Substitutions in a nanobody against a DUF4440 protein

Target, a DUF4440 domain-containing protein from Bacteroidota: MKNLFFYLTLVIISACSGSSTQEVIDTDLAFSELSASQGMNHAFLTYAHDSAVMLRKNHEPILGSRAMHELFNAPDSSFTLTWKPSYATIAQSGELAYTYGIYTLTAGQDTSFGTYVTIWKKTAQGWRWVLDSGNAGLGIKNQ

Starting nanobody, numbered sequentially rather than by an antibody scheme: QVQLQESGGGLVQAGGSLRLSCAASGNSFGLDVMGWYRQAPGKEREFVAAIYFNDFASYADSVKGRFTISRDNAKNTVYLQMNSLKPEDTAVYYCASRDGAYWGQGTQVTVSS

Computed backbone of the complex, before any changes:
């Protein structure tokens, strides 16, 4: 009769669904799809954590929710920014992850590429980005 | 909010060069997309060049190879280097956000033959 008390505990542990690498990949893809359909600025605001940090070339770190709203409160109908994660990993504790990959910027008939990194934090509302940065270009082999 | 002030216009001979500057003020860190537009007398305002947050630049066909847009985010300033100027480049040049959220007052460029 004493052994029946412990079966309930084991079932609870095995039913615990942690965050996965695929969940982070899917979040980053959904983030990119929102950027494509409703604009880069809307997508970045939608997925931003309150403590979000943006790193831009030749600029000090841009910190926090107020600064993100200022940064992304501009018109952006003249271009489209999309990306695809090449890699994702998640911390063993399940609350912190990063993705990196290649982005595409399209403006009219012109296209440019670069690389990005996004750091994610798990919240009650899903994954939210806490740090984003990128670099222009993929290099030129004949240089 | 954001205020834009152009400078560097003037009179120049055909084949000459000018550099326009656009200073942004009002505590906006660099706008994601900035551009230069121009309007000649009796004509519609037309696109000249744009620079994106990743420093990619796009140009109107009429200025490709002659004009260069650049940005210094530390100074909140966008530049237009104009080389090999032609009389057809005569216009008022405006700094603006790409989609027209903010506009400067313009600076006159006159290219004499």
């Amino acid at each position: 009769m004493k052994n029946l008390f412990f079966y309930l505990t084991l079932v609870i542990i095995s039913a615990c669904s942690g965050s996965s690498t695929q969940e982070v990949i899917d979040t980053d893809l959904a983030f990119s799809e929102l950027s494509a359909s409703q604009g880069m600025n809307h997508a970045f605001l939608t997925y931003a954590h309150d403590s979000a940090v943006m790193l831009r070339k030749n600029h000090e770190p841009i910190l926090g929710s107020r600064a993100m709203h200022e940064l992304f409160n501009a018109p952006d109908s003249s271009f489209t920014l999309t990306w695809k994660p090449s890699y994702a990993t998640i911390a063993q504790s399940g609350e912190l992850a990063y993705t990196y990959g290649i982005y595409t910027l399209t403006a009219g008939q012109d296209t440019s590429f670069g690389t990005y990194v996004t750091i994610w934090k798990k919240t009650a509302q899903g994954w939210r980005w806490v740090l984003d940065s990128g670099n222009a270009g993929l290099g030129i082999k004949n240089q | 909010q954001v205020q834009l002030q152009e400078s560097g216009g003037g009179l120049v001979q055909a084949g000459g060069s000018l550099r326009l500057s656009c200073a942004a003020s009002g505590n906006s860190f660099g706008l994601d997309v900035m551009g230069w537009y121009r309007q000649a007398p009796g004509k519609e305002r037309e696109f000249v060049a744009a620079i994106y947050f990743n420093d990619f630049a796009s140009y109107a066909d009429s200025v490709k190879g002659r004009f260069t847009i650049s940005r210094d985010n530390a100074k909140n300033t966008v530049y237009l280097q104009m080389n090999s100027l032609k009389p057809e480049d005569t216009a008022v040049y405006y700094c603006a956000s790409r989609d027209g959220a903010y506009w400067g007052q313009g600076t006159q460029v006159t290219v004499s033959s």

At the start, the binder's CDR2 aromatics cover the target's Met40, Phe79, Leu81, Leu105 and Ala107. CDR1 reaches the target's Arg56 and the helix bearing Glu70, while CDR3 meets the loop around Ser78. All structures and binding outcomes here are computed estimates, and none has been measured. Each variant modifies the incumbent, the best design so far.

1. How does affinity compare with glutamate in place of Phe29 and tryptophan in place of Phe56? Prediction: far lower. The binder's Phe29 lies against the target's Ala67, Glu70 and Leu71, and Phe56 against target residues 110–112. Glutamate may be repelled by Glu70, but the variant cannot be placed reliably, so the cause stays open.

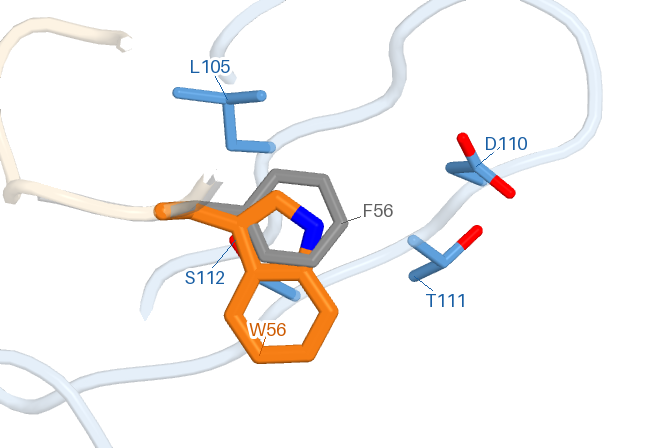
Tryptophan in place of Phe56, overlaid on the incumbent's pose near the target's Asp110 and Ser112, with the old side chain gray, the new orange and target residues blue. Throughout, dashed lines are the polar contacts of just the one model drawn; some don't hold up in repeat predictions, and the text doesn't count them.

2. Do leucine in place of Phe29 and glycine in place of Asp99 help or hurt binding? Prediction: they help, and both carry forward. Leucine stays hydrophobic, trading the target's Leu71 for Ile62. Glycine gives up hydrogen bonds to the target's Ser77 and Ser78. Removing an acid near the target's Asp76 might compensate, but the contacts alone do not explain the gain.

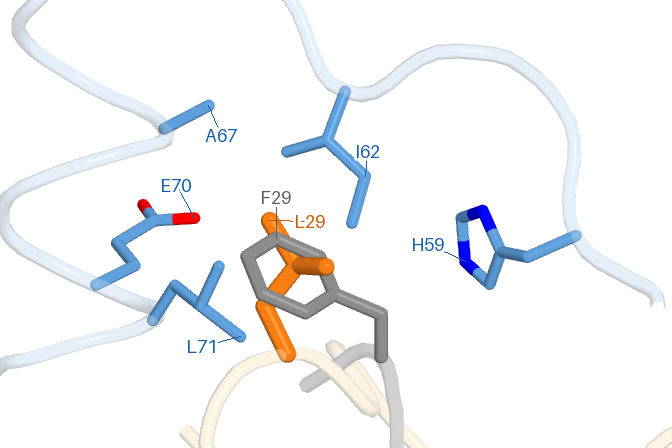
Leucine in place of Phe29, with the target's Ile62, Ala67, Glu70 and Leu71.

3. What happens to affinity with glycine in place of Phe53 and phenylalanine in place of Tyr102? Prediction: it falls steeply, and no dependable complex emerges. The binder's Phe53 contacts the target's Met40, Arg56, Phe79, Leu81 and Leu105, whereas Tyr102 only grazes the target's Asn73. Emptying that largely hydrophobic pocket is the likelier cause.

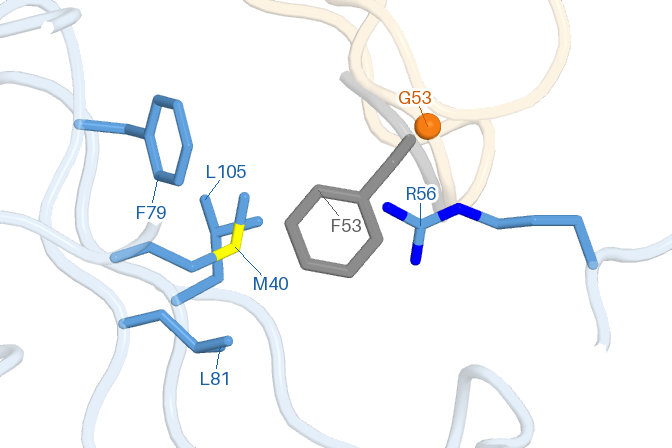
Glycine in place of Phe53, overlaid on the incumbent's pose by the target's Met40, Phe79, Leu81 and Leu105.

4. Is binding tighter or looser with glutamate in place of Phe53 and leucine in place of Phe56? Prediction: much looser, with no trustworthy placement. Burying a charge in the ring's pocket is probably costly, though the binder also loses its ring against the target's Asp110 and Ser112.

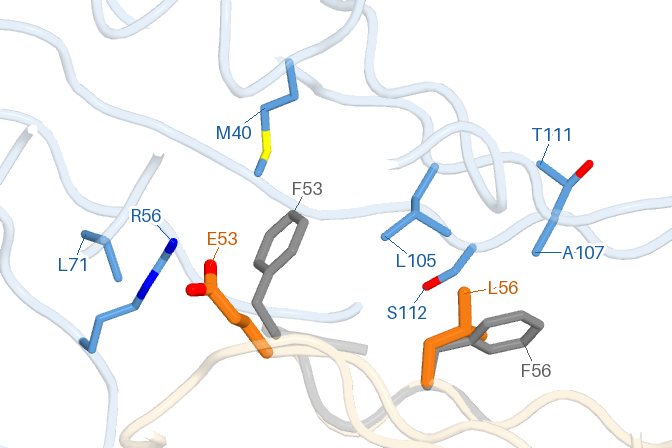
Glutamate in place of Phe53 and leucine in place of Phe56, overlaid on the incumbent's pose near the target's Met40, Leu105 and Ser112.

5. Are lysine in place of Leu29 and phenylalanine in place of Tyr52 likely to harm binding? Prediction: yes. Phenylalanine retains the target's Phe79, Leu105 and Ala107, but lysine abandons leucine's packing and merely brushes the target's His59 and Glu70. That loss seems to outweigh new contacts from the binder's Leu31 and Ser58.

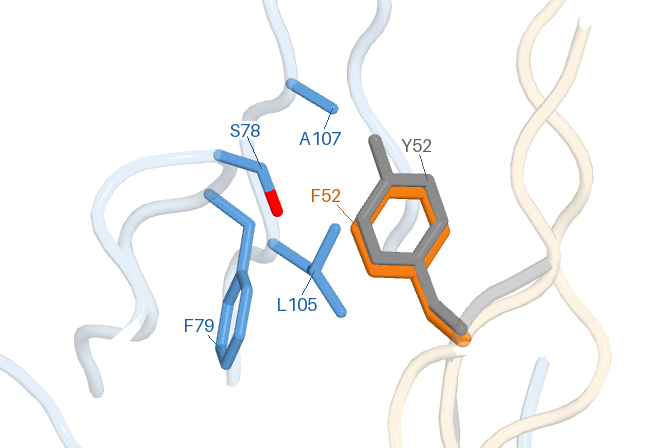
Phenylalanine in place of Tyr52, with the target's Phe79, Leu105 and Ala107.

6. How does affinity compare with threonine in place of Val33 and arginine in place of Ser58? Prediction: higher, and this becomes the incumbent. Valine rests on the target's Phe79; threonine, similarly sized but polar, hydrogen-bonds to Asp76 and Ser78 instead. Arginine reaches beyond serine to form a salt bridge with the target's Asp110 and a hydrogen bond to the Ala107 backbone. Either could be responsible. CDR1 also shifts: Leu31 gains the target's Arg56, Leu71 and Phe72, while Leu29 loses its packing and Asp32 its salt bridge.

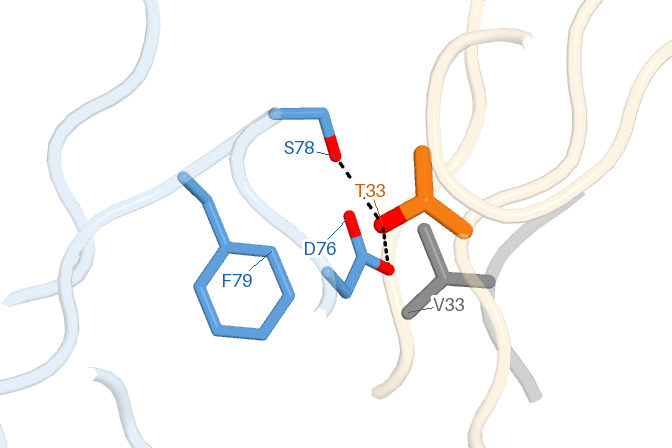
Threonine in place of Val33, with the target's Asp76, Ser78 and Phe79.

7. Do arginine in place of Leu29 and serine in place of Phe53 help or hurt? Prediction: they hurt severely, leaving the binding geometry unresolved. The binder's Leu29 now hardly meets the target, so suspicion falls on serine, too small and polar to replace a buried ring.

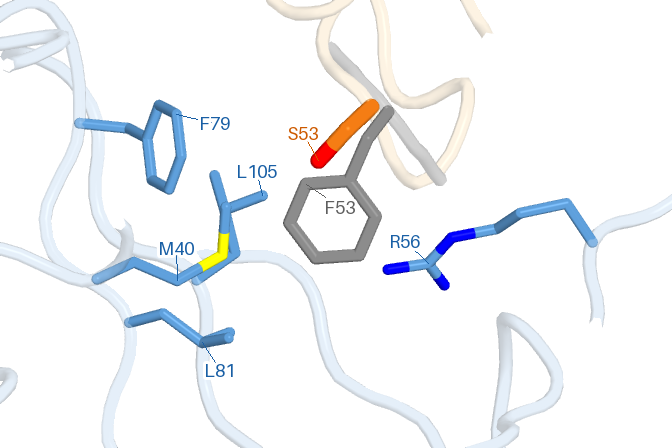
Serine in place of Phe53, overlaid on the incumbent's pose by the target's Met40, Phe79, Leu81 and Leu105.

8. What happens to affinity with histidine in place of Asn27 and tryptophan in place of Leu29? Prediction: it holds steady, and the incumbent stays. Histidine drops a hydrogen bond to the target's Glu70 backbone, and tryptophan only skims the target's His59. Both positions appear peripheral in this pose.

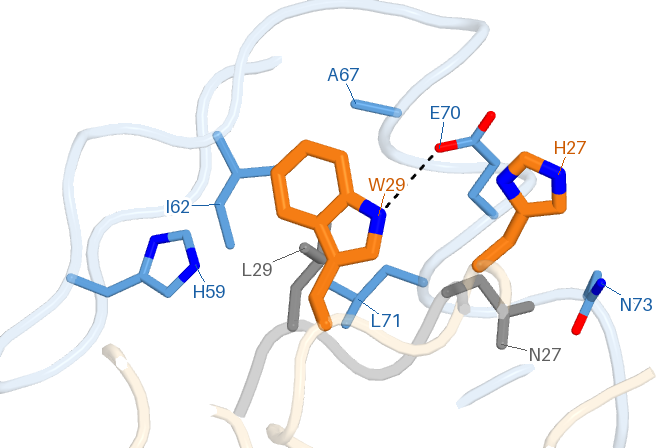
Histidine in place of Asn27 and tryptophan in place of Leu29, with the target's His59, Glu70 and Leu71.

9. Is binding tighter or looser with leucine in place of both Phe53 and Asp55? Prediction: far looser. Leu53 keeps the target's Met40 and Phe79 but misses Arg56, Leu81 and Leu105, suggesting that hydrophobicity without the ring's reach is insufficient. Leu55 exchanges a salt bridge with the target's Lys57 for packing on Tyr103 and Ala136, which may add to the loss.

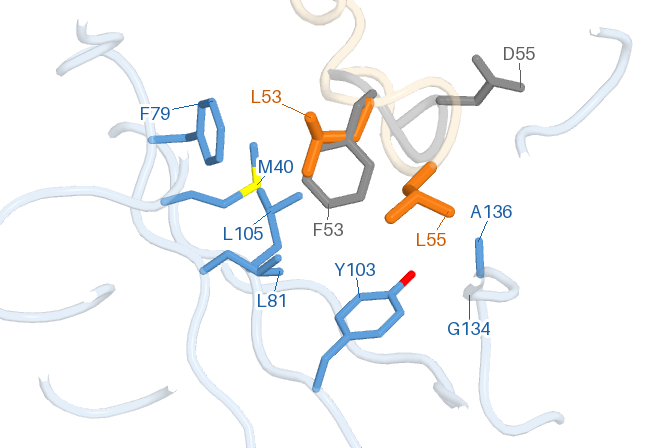
Leucine in place of Phe53 and Asp55, with the target's Met40, Phe79, Tyr103 and Ala136.

10. Are isoleucine in place of Asn54 and valine in place of Phe56 likely to harm binding? Prediction: yes. Isoleucine lies against the target's Tyr103 but cannot reproduce asparagine's hydrogen bonds to Tyr103 and Ser112. The short valine makes only glancing contact, and the binder's Phe53 slips off the target's Leu105. Each loss could contribute.

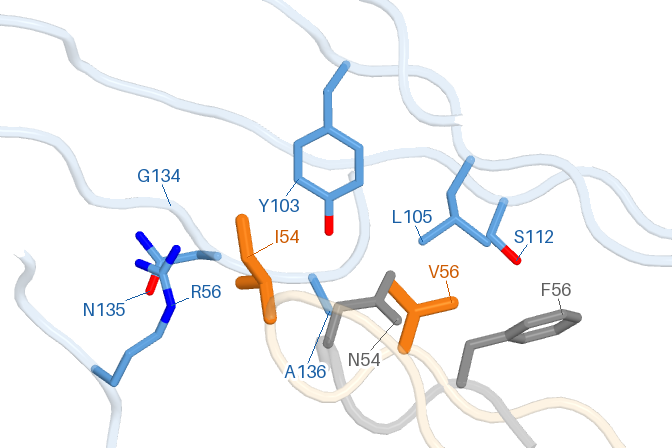
Isoleucine in place of Asn54 and valine in place of Phe56, with the target's Tyr103, Ser112 and Ala136.

11. How does affinity compare with isoleucine in place of Gly30 and methionine in place of Leu31? Prediction: higher, and both carry forward. Where glycine has no lasting contact, isoleucine meets the target's Arg56, His59 and Ile62. Flexible methionine keeps the target's Arg56, Leu71 and Phe72 and trades Met54 for Met40. The binder's framework Asp72 and Asn73 also gain hydrogen bonds to the target's Asn58 and Lys57 backbone, respectively. The broader interface plausibly explains the gain.

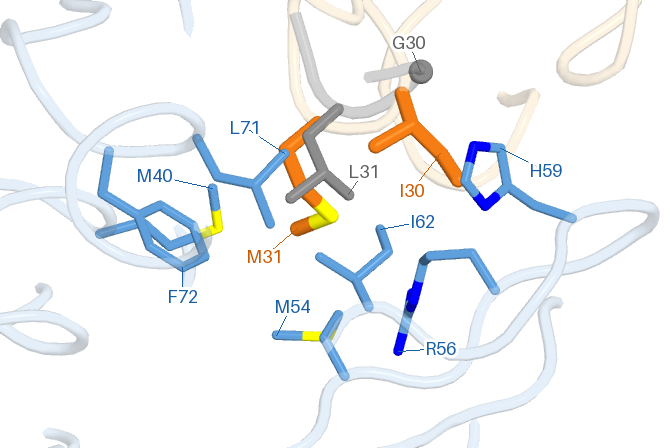
Isoleucine in place of Gly30 and methionine in place of Leu31, with the target's Met40, Arg56, His59, Ile62 and Phe72.

12. Do phenylalanine in place of Tyr52 and leucine in place of Phe56 help or hurt? Prediction: neither, so the incumbent stands. Phe52 preserves tyrosine's contacts, suggesting the hydroxyl is dispensable. Leu56 loses the target's Asp110 but keeps Ser112. Its tolerance here points to glutamate as the main problem in variant 4.

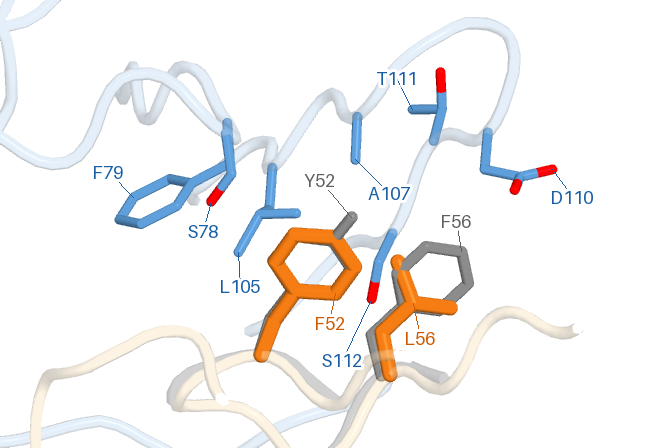
Phenylalanine in place of Tyr52 and leucine in place of Phe56, with the target's Phe79, Leu105, Asp110 and Ser112.

13. What happens to affinity with tyrosine in place of Phe56 and lysine in place of Arg58? Prediction: it changes little, and neither is kept. Lysine loses arginine's bonds to the target's Asp110 and Ala107, while tyrosine's hydroxyl gains a hydrogen bond to Asp110. The effects may cancel, or both may be small.

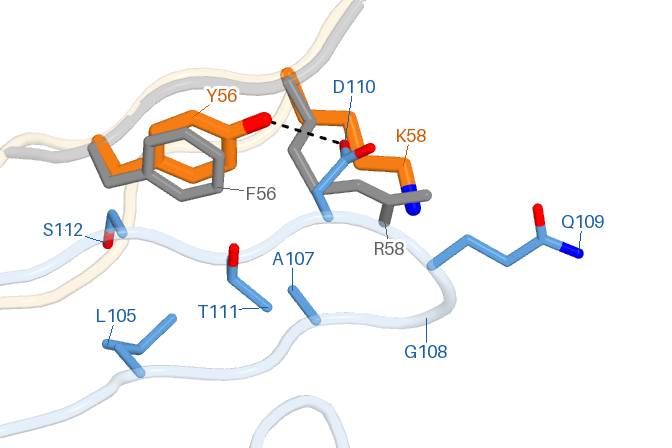
Tyrosine in place of Phe56 and lysine in place of Arg58, with the target's Ala107, Asp110 and Ser112.

14. Is binding tighter or looser with glutamine in place of Ser28 and alanine in place of Gly99? Prediction: about the same, leaving the incumbent in place. The longer glutamine hydrogen-bonds to the target's His59, but such edge bonds compete with water and may yield little. Alanine, like glycine, scarcely reaches the target's Ser78.

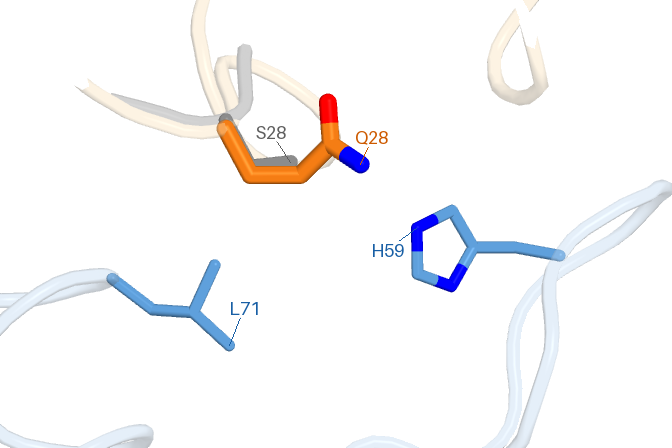
Glutamine in place of Ser28, with the target's His59 and Leu71.

15. Are glutamine in place of Asp32 and phenylalanine in place of Tyr52 likely to harm binding? Prediction: no, they are roughly neutral and are not kept. The binder's Asp32 no longer has a salt bridge to lose, and glutamine just brushes the target's Asp76. Phe52 again preserves the ring contacts. The binder's Arg98 loses a hydrogen bond to the target's Leu71 backbone at no evident cost.

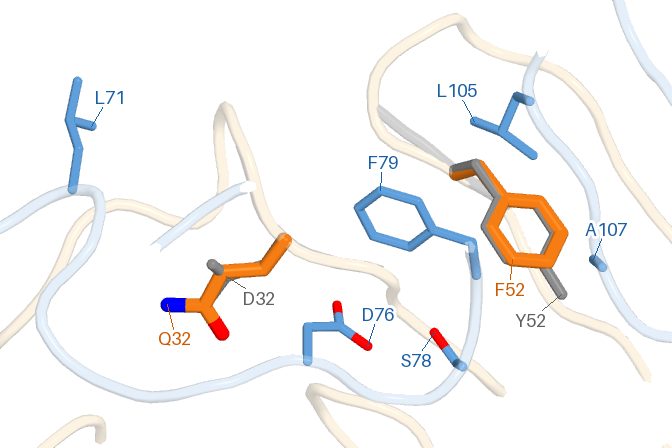
Glutamine in place of Asp32 and phenylalanine in place of Tyr52, with the target's Asp76, Phe79 and Leu105.

The best design is variant 11, with Leu29, Ile30, Met31, Thr33, Arg58 and Gly99. Its interface is modelled confidently, and its predicted binding is far better than the starting design's.

Final sequence: QVQLQESGGGLVQAGGSLRLSCAASGNSLIMDTMGWYRQAPGKEREFVAAIYFNDFARYADSVKGRFTISRDNAKNTVYLQMNSLKPEDTAVYYCASRGGAYWGQGTQVTVSS

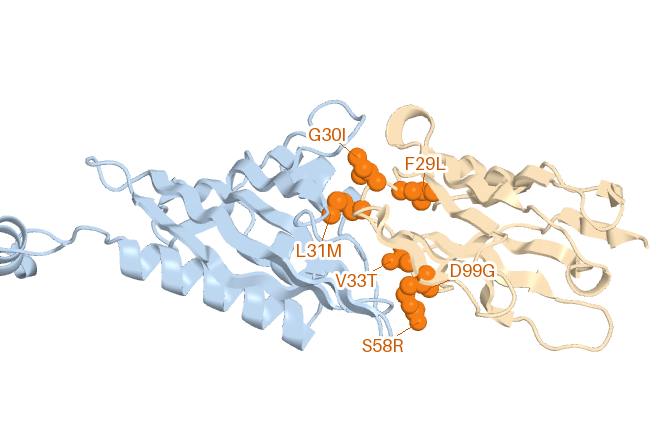
The final complex, target pale blue and binder pale orange, with side chains that differ from the start as orange spheres.

The predictions favor a hydrophobic center: binder Phe53 against the target's Met40, Phe79, Leu81 and Leu105, tyrosine or phenylalanine at 52, and nonpolar Ile30 and Met31 extending toward the target's Ile62, Leu71 and Phe72. Around it they favor matched polar groups, pairing binder Thr33 with target Asp76 and Ser78, Asn54 with Tyr103 and Ser112, Asp55 with Lys57, and Arg58 with Asp110. Binder position 56 accepts phenylalanine, tyrosine or leucine, and 99 needs no more than glycine or alanine. Because substitutions come in pairs, individual credit remains inferred. The predictions argue most strongly against shrinking or charging position 53, and more tentatively against charge at 29 or trading the polar groups at 54 and 55 for hydrophobic ones.